The site on this target, a TIGR03086 family protein from Actinomycetes, poses a problem of mixed chemistry. Its helices offer glycine, alanines and a few larger nonpolar side chains, a neighbouring loop adds prolines and backbone polar groups, and charged residues lie among them. A binder has to cover the greasy surface without stranding those polar groups.

Target sequence: MTGPPADAAELLERALGYTTVSLGLVRPDLLSRPTPCAGWDLGALLRHLNDSLLALLEATDTGRVAVPSSAADEAGGDADPVGTLRWRARTLLARCAAGSGPDVVAVGERWLAARTVAATGALEIAVHGWDVARACGADRPLPSSFARRLLEVSNLLVDDGDRPARFAPPLPVHDGGGVDVRLLAFLGRATAQGVAPGTRR

Starting minibinder, 76 residues: MSMEEDLEIHKKIIRRWFEFIMDIKEEEGEEYGLEVFEVLSAELKVKIKGFAIKYGEEPAKKLEELLKKKEEEFYA

Folding the sequences together gives this model.
Amino acid sequence: MTGPPADAAELLERALGYTTVSLGLVRPDLLSRPTPCAGWDLGALLRHLNDSLLALLEATDTGRVAVPSSAADEAGGDADPVGTLRWRARTLLARCAAGSGPDVVAVGERWLAARTVAATGALEIAVHGWDVARACGADRPLPSSFARRLLEVSNLLVDDGDRPARFAPPLPVHDGGGVDVRLLAFLGRATAQGVAPGTRR
Amino acid sequence: MSMEEDLEIHKKIIRRWFEFIMDIKEEEGEEYGLEVFEVLSAELKVKIKGFAIKYGEEPAKKLEELLKKKEEEFYA
Repeated sequence: MTGPPADAAELLERALGYTTVSLGLVRPDLLSRPTPCAGWDLGALLRHLNDSLLALLEATDTGRVAVPSSAADEAGGDADPVGTLRWRARTLLARCAAGSGPDVVAVGERWLAARTVAATGALEIAVHGWDVARACGADRPLPSSFARRLLEVSNLLVDDGDRPARFAPPLPVHDGGGVDVRLLAFLGRATAQGVAPGTRR
Repeated sequence: MSMEEDLEIHKKIIRRWFEFIMDIKEEEGEEYGLEVFEVLSAELKVKIKGFAIKYGEEPAKKLEELLKKKEEEFYA
């Protein structure tokens, strides 16, 4: 089936909803748990996700995203990172649904279409929402229609340069796995539904 | 932004999130669907309260009615 890409704002709205549900699983005693993101425990993942939401709010509100500042300063001052995430998610949801903001966003010295920034954000938020659930011991599948759109985004936006820093190499996927399994395997994540035994880098 | 524009934005959010809730219920089952429903419905209620604070209780009733309809459809 061929069709136009999903509205990037709609993708981001769904990603915010999905990840908000995953945040409900978080307890303070879980913050030291490892996550599927190599080198990050759950606390670090939540700080990264908070930085991501802040960057998306800056893009929407100002048309610019500054180079990330010190995460250590924010970590030291945030006693309730889940509460901060939920508040930022609600705010961003309103911005996205309003459709306001510039058509082009400055990210450092690069200029990107606002829809590209939103689609990339949707991918990151949804995948990290899945990572949060996994760190909490839960399997939280993405619906197939949503995962299909995210996989299309990942194929168009994520290049090889991003894989070593953000995503593990793709894992093989069992035939008959849902699109969410294929998306997560493409991004180097194993699911409860299974990933074929394979080589990792 | 006018109240009418903001009302339509909130209606859009409610509809889009309920499409997602229903997708999970249908594809992943009632238990996960109910969890998603309860969390996201609560978040939507927070947004409706914020709308009511900004514009008054009367225009917020249209959002409350839409949310109630979507909640009934979930249980149908």

All structures and changes in binding described here are computed predictions, with nothing measured at the bench.

The binder starts with two helices against the site. The first lays down Ile9, Ile13, Trp17, Phe20 and Ile24, and the second Tyr32, Val36, Val39 and Leu40. Around them, the binder's Arg16, Asp23, Glu35 and Glu43 form salt bridges to the target. Each design is built on the running best, initially this sequence.

## Design 1: positions 9, 13 and 35

The Ile9→Asp, Ile13→Trp, Glu35→Gln variant's predicted grip on the target is far looser than before, and it is dropped. The isoleucines originally cover target Leu93, Ala97 and Ala98, while the glutamate pairs with target Arg140. The variant cannot be placed reliably. Charge and bulk on a nonpolar patch and a lost ion pair are all plausible causes.

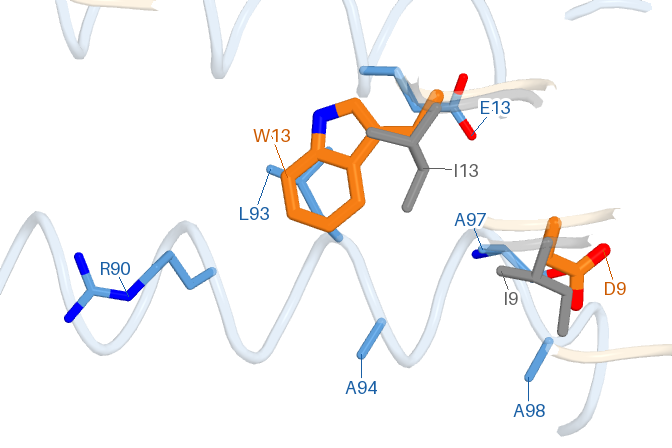
Ile13→Trp and Ile9→Asp, with old side chains gray, new ones orange, and target residues, including Leu93, Ala97 and Ala98, blue. The close-ups each come from a single predicted structure, whose polar contacts are dashed; only those that persist from model to model count as bonds in the text.

## Design 2: positions 3 and 39

Met3→Leu with Val39→Ala seems to help predicted binding, and this becomes the running best. Position 3 has no consistent target contact with either side chain. Valine at 39 touches target Thr20 and Val21, whereas alanine keeps only Val21. A smaller residue may let the helix settle more comfortably, though the contacts alone do not explain the gain.

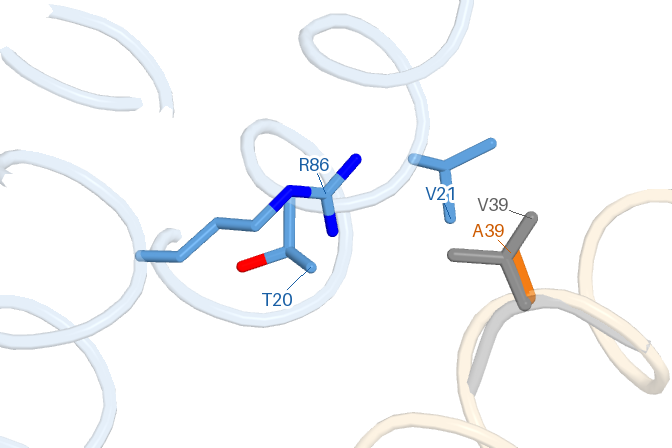
Val39→Ala beside target Thr20, Val21 and Arg86.

## Design 3: positions 28 and 32

The substitutions are Glu28→Lys and Tyr32→Leu, and the modelled effect is a far looser hold. Both original residues rest on target Pro141, and the tyrosine also hydrogen-bonds to its backbone and lies against target Arg140. No dependable arrangement emerges for the variant. Leucine cannot make that hydrogen bond, and lysine may be unwelcome beside a loop bearing arginine.

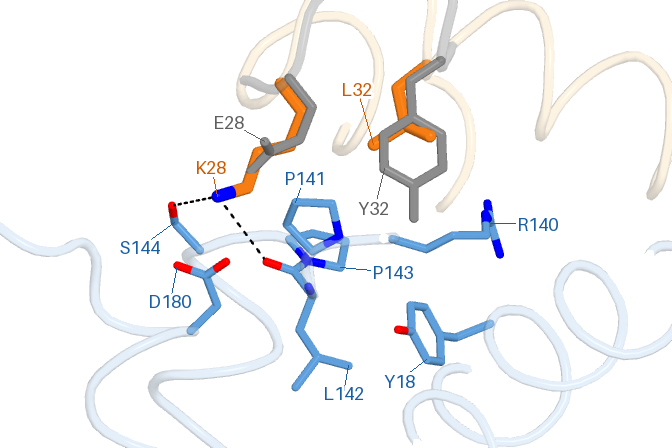
Glu28→Lys and Tyr32→Leu by target Arg140, Pro141 and Pro143.

## Design 4: positions 13 and 19

With the running best as the baseline, Ile13→Leu plus Glu19→Pro sharply lowers predicted affinity. Leucine keeps target Leu93 but loses Ala97. Proline removes a like-charge approach to target Glu10 and only grazes Arg14, while contacts shift along both binder helices. I suspect the proline, which interrupts a helix's backbone hydrogen bonding, but its effect is not isolated.

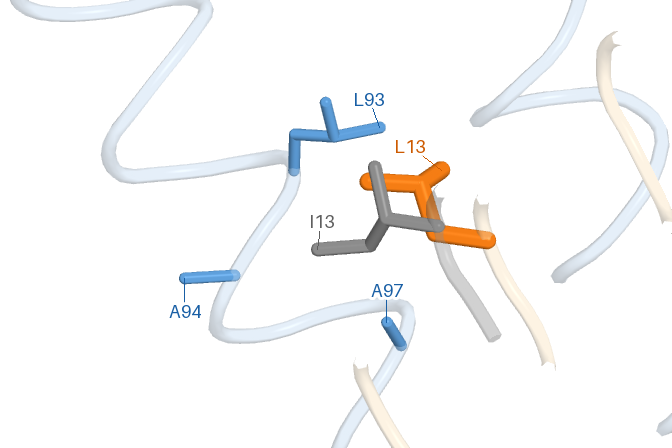
Ile13→Leu against target Leu93, Ala94 and Ala97.

## Design 5: positions 9, 24 and 35

Introducing Ile9→Tyr, Ile24→Thr and Glu35→Arg greatly decreases the binder's expected affinity. The new complex is too uncertain to read, so the old contacts are our only guide. Tyrosine may crowd target Ala97 and Ala98, threonine offers target Pro143 less nonpolar surface, and arginine puts a positive charge where target Arg140 had an acidic partner.

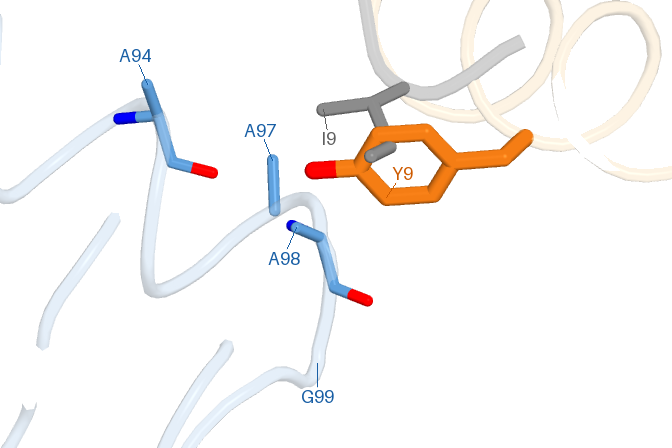
Ile9→Tyr near target Ala94, Ala97 and Ala98.

## Design 6: positions 17 and 24

The complex with the binder bearing Trp17→Asn and Ile24→Leu is predicted to be far looser than with the running best. The tryptophan covers target Gly17 and Leu93 and hydrogen-bonds to the backbone of Glu13. Glycine leaves a hollow on a helix that an indole can fill and asparagine probably cannot. The variant has no trustworthy placement, however, and altered packing on target Pro143 at binder position 24 could contribute.

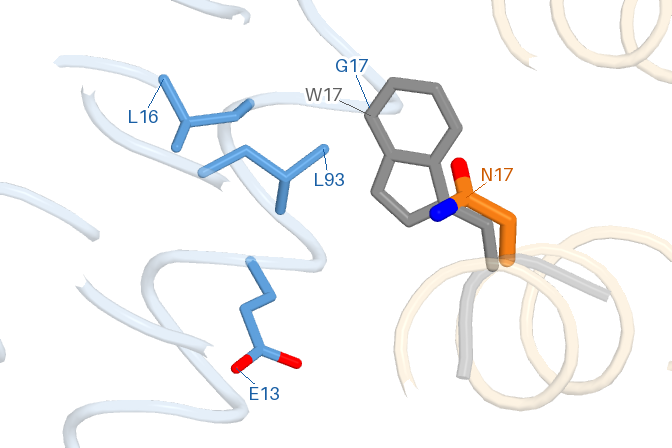
Trp17→Asn among target Glu13, Leu16, Gly17 and Leu93.

## Design 7: positions 16 and 35

The Arg16→Leu, Glu35→Arg variant's computed grip is much looser than before. Binder Arg16 normally bridges to target Asp7 and Glu13, and binder Glu35 to target Arg140. Although no clear binding geometry results, the chemistry suggests a double cost: leucine leaves the acids unpartnered, and the new arginine may repel the target's.

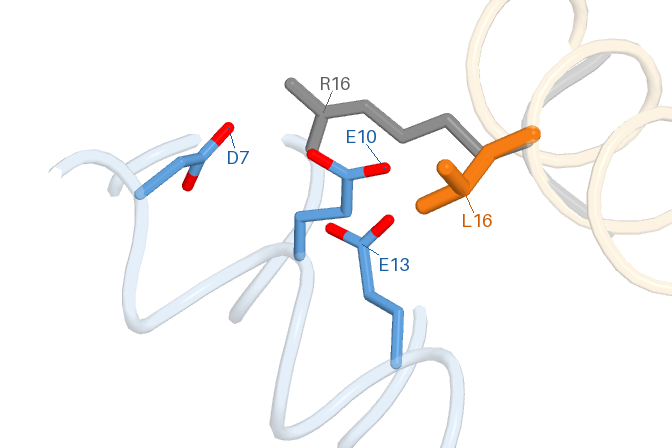
Arg16→Leu, laid onto the earlier design's pose, with target Asp7, Glu10 and Glu13.

## Design 8: position 32

The Tyr32→Gln substitution seems to hurt predicted binding. Glutamine merely brushes target Asp139, giving up the ring's packing on Arg140 and Pro141 and the hydrogen bond to the Pro141 backbone. Nearby, binder Glu27 rearranges its hydrogen bonds. Polarity alone appears insufficient here, probably because tyrosine supplies both a flat surface and the reach to position its hydroxyl.

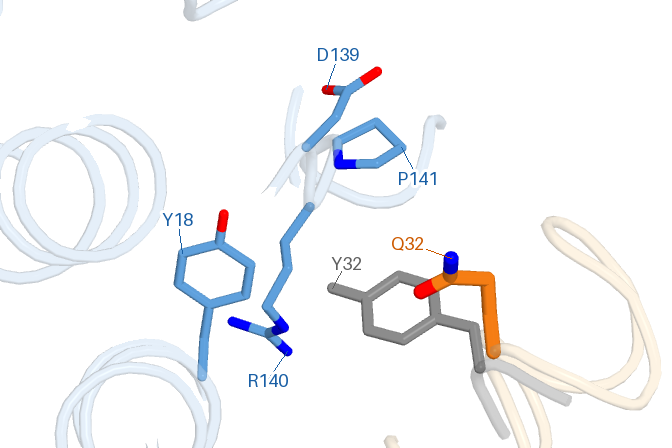
Tyr32→Gln with target Tyr18, Asp139, Arg140 and Pro141.

## Design 9: position 28

Here the substitution is Glu28→Val, and the modelled hold is looser. Valine still touches target Pro141, but binder Tyr32 loses its hydrogen bond to that proline's backbone. The cost may therefore be indirect, with a β-branched residue at the end of the first helix disturbing the tyrosine.

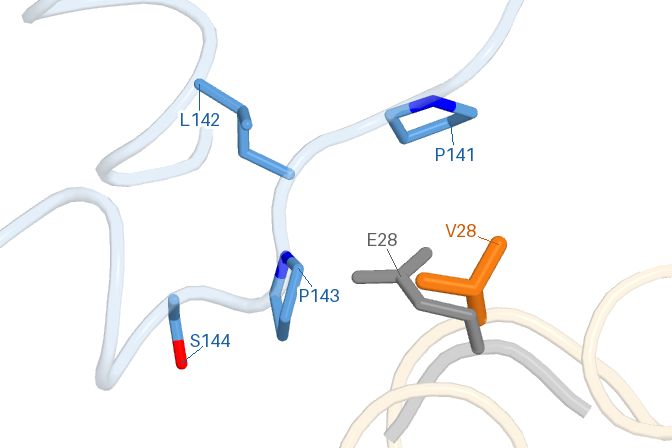
Glu28→Val alongside target Pro141 through Ser144.

## Design 10: position 37

Relative to the running best, Phe37→Met raises predicted affinity, and it is carried forward with Leu3 and Ala39. Neither side chain keeps up any contact with the target, so the interface offers no direct explanation. A change in the binder's internal packing is one possibility.

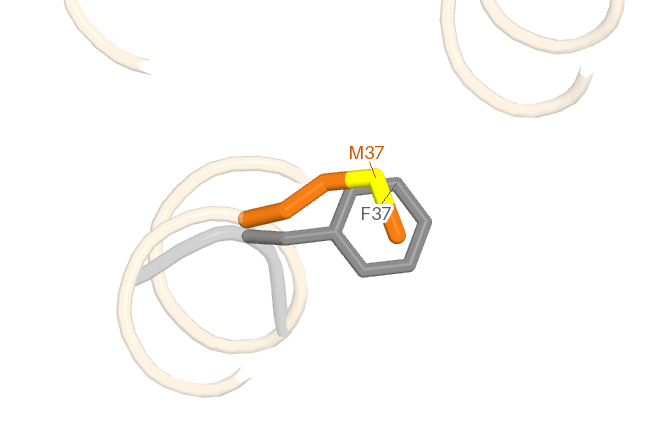
Phe37→Met, with no target residue close enough to be drawn.

## Design 11: positions 29 and 40

Introducing Gly29→Pro and Leu40→Ala decreases computed affinity by a wide margin. The leucine spans target Gly17, Thr20 and Val21, whereas alanine scarcely reaches Val21. Binder Trp17 also loses its hydrogen bond to the target backbone. A packing gap is a likely cause, although proline, while off the interface, could strain the loop joining the binder's helices.

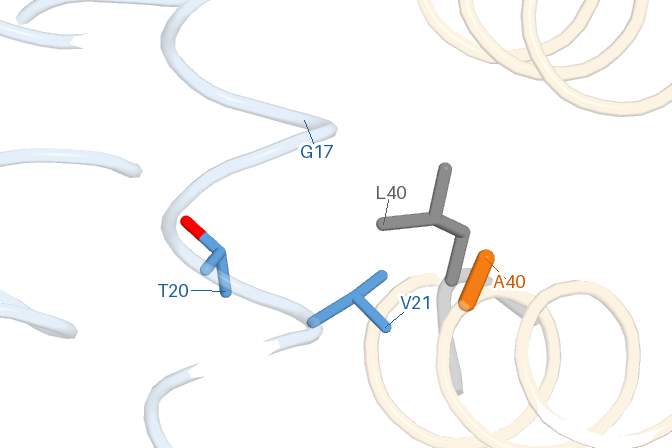
Leu40→Ala facing target Gly17, Thr20 and Val21.

## Design 12: positions 22, 36 and 47

The complex carrying Met22→Glu, Val36→Phe and Lys47→Met is expected to be tighter than with the running best, and all three are kept. Position 22 stays off the interface. Phenylalanine retains valine's contact with target Val21 and adds Tyr18, while methionine retains lysine's with target Arg90 and adds Leu93. Binder Ile13 also gains target Ala94. Broader nonpolar coverage could explain the improvement, but this design alone cannot apportion the credit.

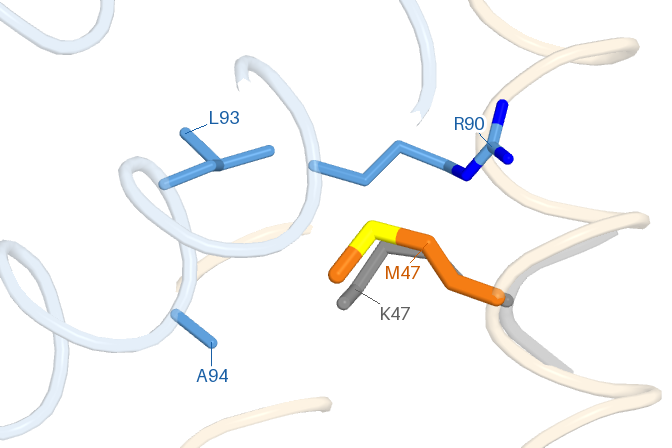
Lys47→Met next to target Arg90, Leu93 and Ala94.

## Design 13: position 13

The Ile13→Ala variant's predicted grip is about as tight as before, so isoleucine stays. Alanine holds on to target Leu93 but loses Ala94 and Ala97. Binder Ile9 picks up target Ala94 and binder Trp17 picks up target Leu16, while binder Met47 loses its contacts and binder Arg16 its bridge to target Asp7. The neighbours seem able to compensate for a small residue here.

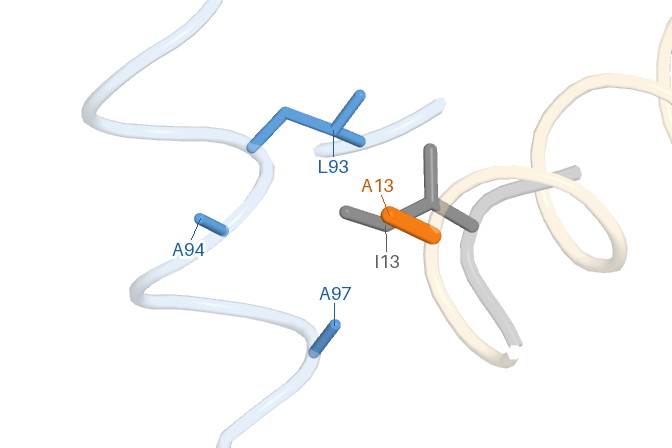
Ile13→Ala opposite target Leu93, Ala94 and Ala97.

## Design 14: position 28

Glu28→His seems to do essentially nothing for modelled binding and is not retained. The glutamate now rests on target Pro143. Histidine keeps that contact, adds target Pro141 and hydrogen-bonds to the backbone of Ser144. The extra contacts bring no evident benefit, but the result suggests that valine's earlier penalty was not simply the loss of negative charge.

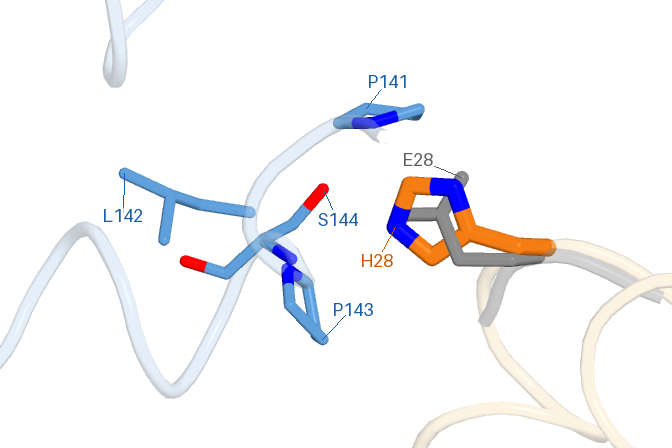
Glu28→His beside target Pro141, Pro143 and Ser144.

## Design 15: positions 23 and 43

With Asp23→Asn and Glu43→Lys, the binder's computed hold is looser. The aspartate's salt bridge to target Arg14 dwindles to a glancing contact. Lysine still lies against target Thr20, but trades bridges to Arg86 and Arg90 for a like-charge approach to Arg86. Binder Arg16 and Val46 lose contacts too. Poorer charge complementarity is the natural reading, though either substitution could dominate.

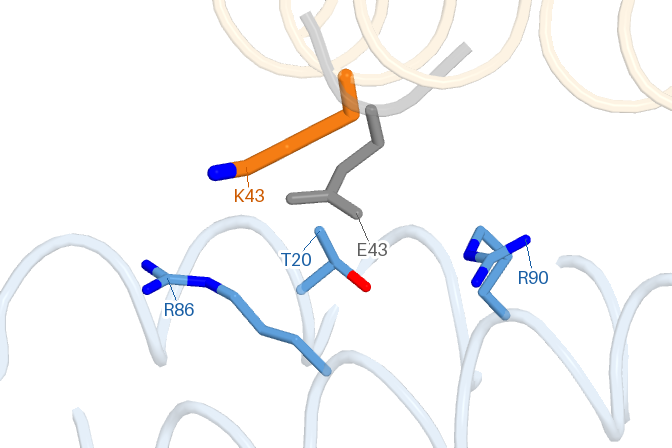
Glu43→Lys with target Thr20, Arg86 and Arg90.

## Design 16: positions 3, 22 and 47

Compared with the running best, Leu3→Met, Glu22→Met and Met47→Lys together keep predicted affinity near baseline, and they are not adopted. Lysine keeps target Arg90 without reaching Leu93, and binder Ile9 slips off target Ala97. All three restore starting residues, which points to Ala39 and Phe36 as the likelier sources of the gains in designs 2 and 12.

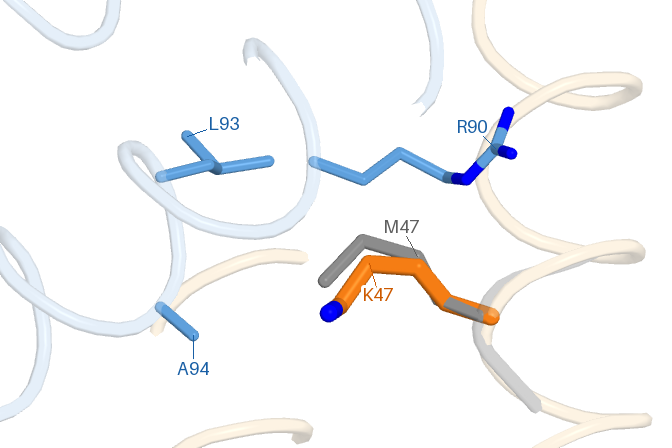
Met47→Lys near target Arg90, Leu93 and Ala94.

## Design 17: position 40

Introducing Leu40→Val decreases expected affinity, so leucine remains. Valine loses target Gly17 and Thr20 and only skims Val21, much as alanine does, and binder Arg16, Val46 and Met47 also shed contacts. Since this substitution stands alone, it argues that being nonpolar is not enough and that leucine's reach matters.

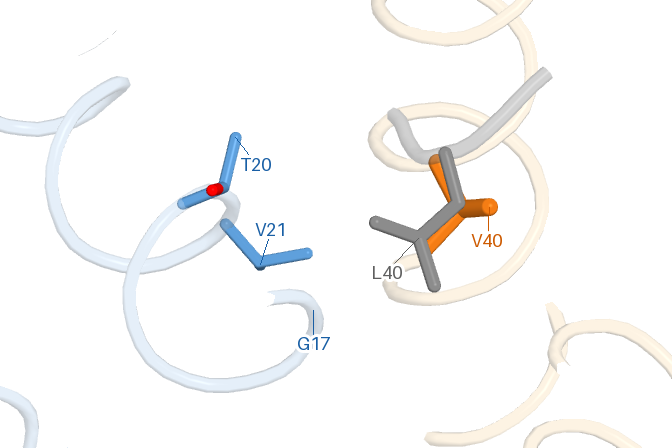
Leu40→Val facing target Gly17, Thr20 and Val21.

## What the predictions favor

The overall best is design 12, which carries Met3→Leu, Met22→Glu, Val36→Phe, Phe37→Met, Val39→Ala and Lys47→Met. Its interface is confidently modelled, and its predicted binding is far better than the starting design's.

Final sequence: MSLEEDLEIHKKIIRRWFEFIEDIKEEEGEEYGLEFMEALSAELKVMIKGFAIKYGEEPAKKLEELLKKKEEEFYA

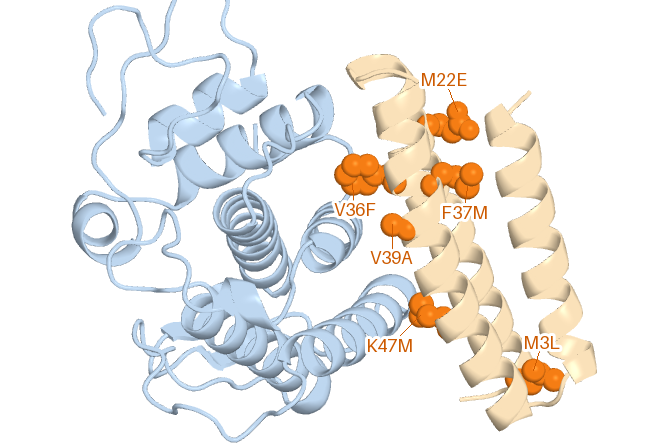
The final complex, with the target pale blue, the binder pale orange and side chains that differ from the start as orange spheres.

The predictions favor a nonpolar centre fitted to the target helix bearing Gly17, Tyr18, Thr20 and Val21. On the binder, that means leucine's length at 40 and probably an aromatic ring at 36 with a small residue at 39. Binder Trp17 and Phe20 complete this surface, although the former is changed only in combination and the latter never. At the target's Pro141 loop, the preference is for tyrosine at binder position 32, offering both packing and a backbone hydrogen bond.

Around that centre, the favored designs keep complementary charges: binder Arg16 against the target's acids, and binder Asp23, Glu35 and Glu43 against its arginines, though all this evidence comes from combined substitutions. There is latitude elsewhere in the binder for alanine at 13, histidine at 28 or lysine at 47, and methionine at 37 is favored without a lasting target contact. The predictions argue against shortening Leu40, giving up the Tyr32 ring or placing valine at 28 and, less certainly, against breaking the salt bridges or putting proline in the first helix or the loop after it.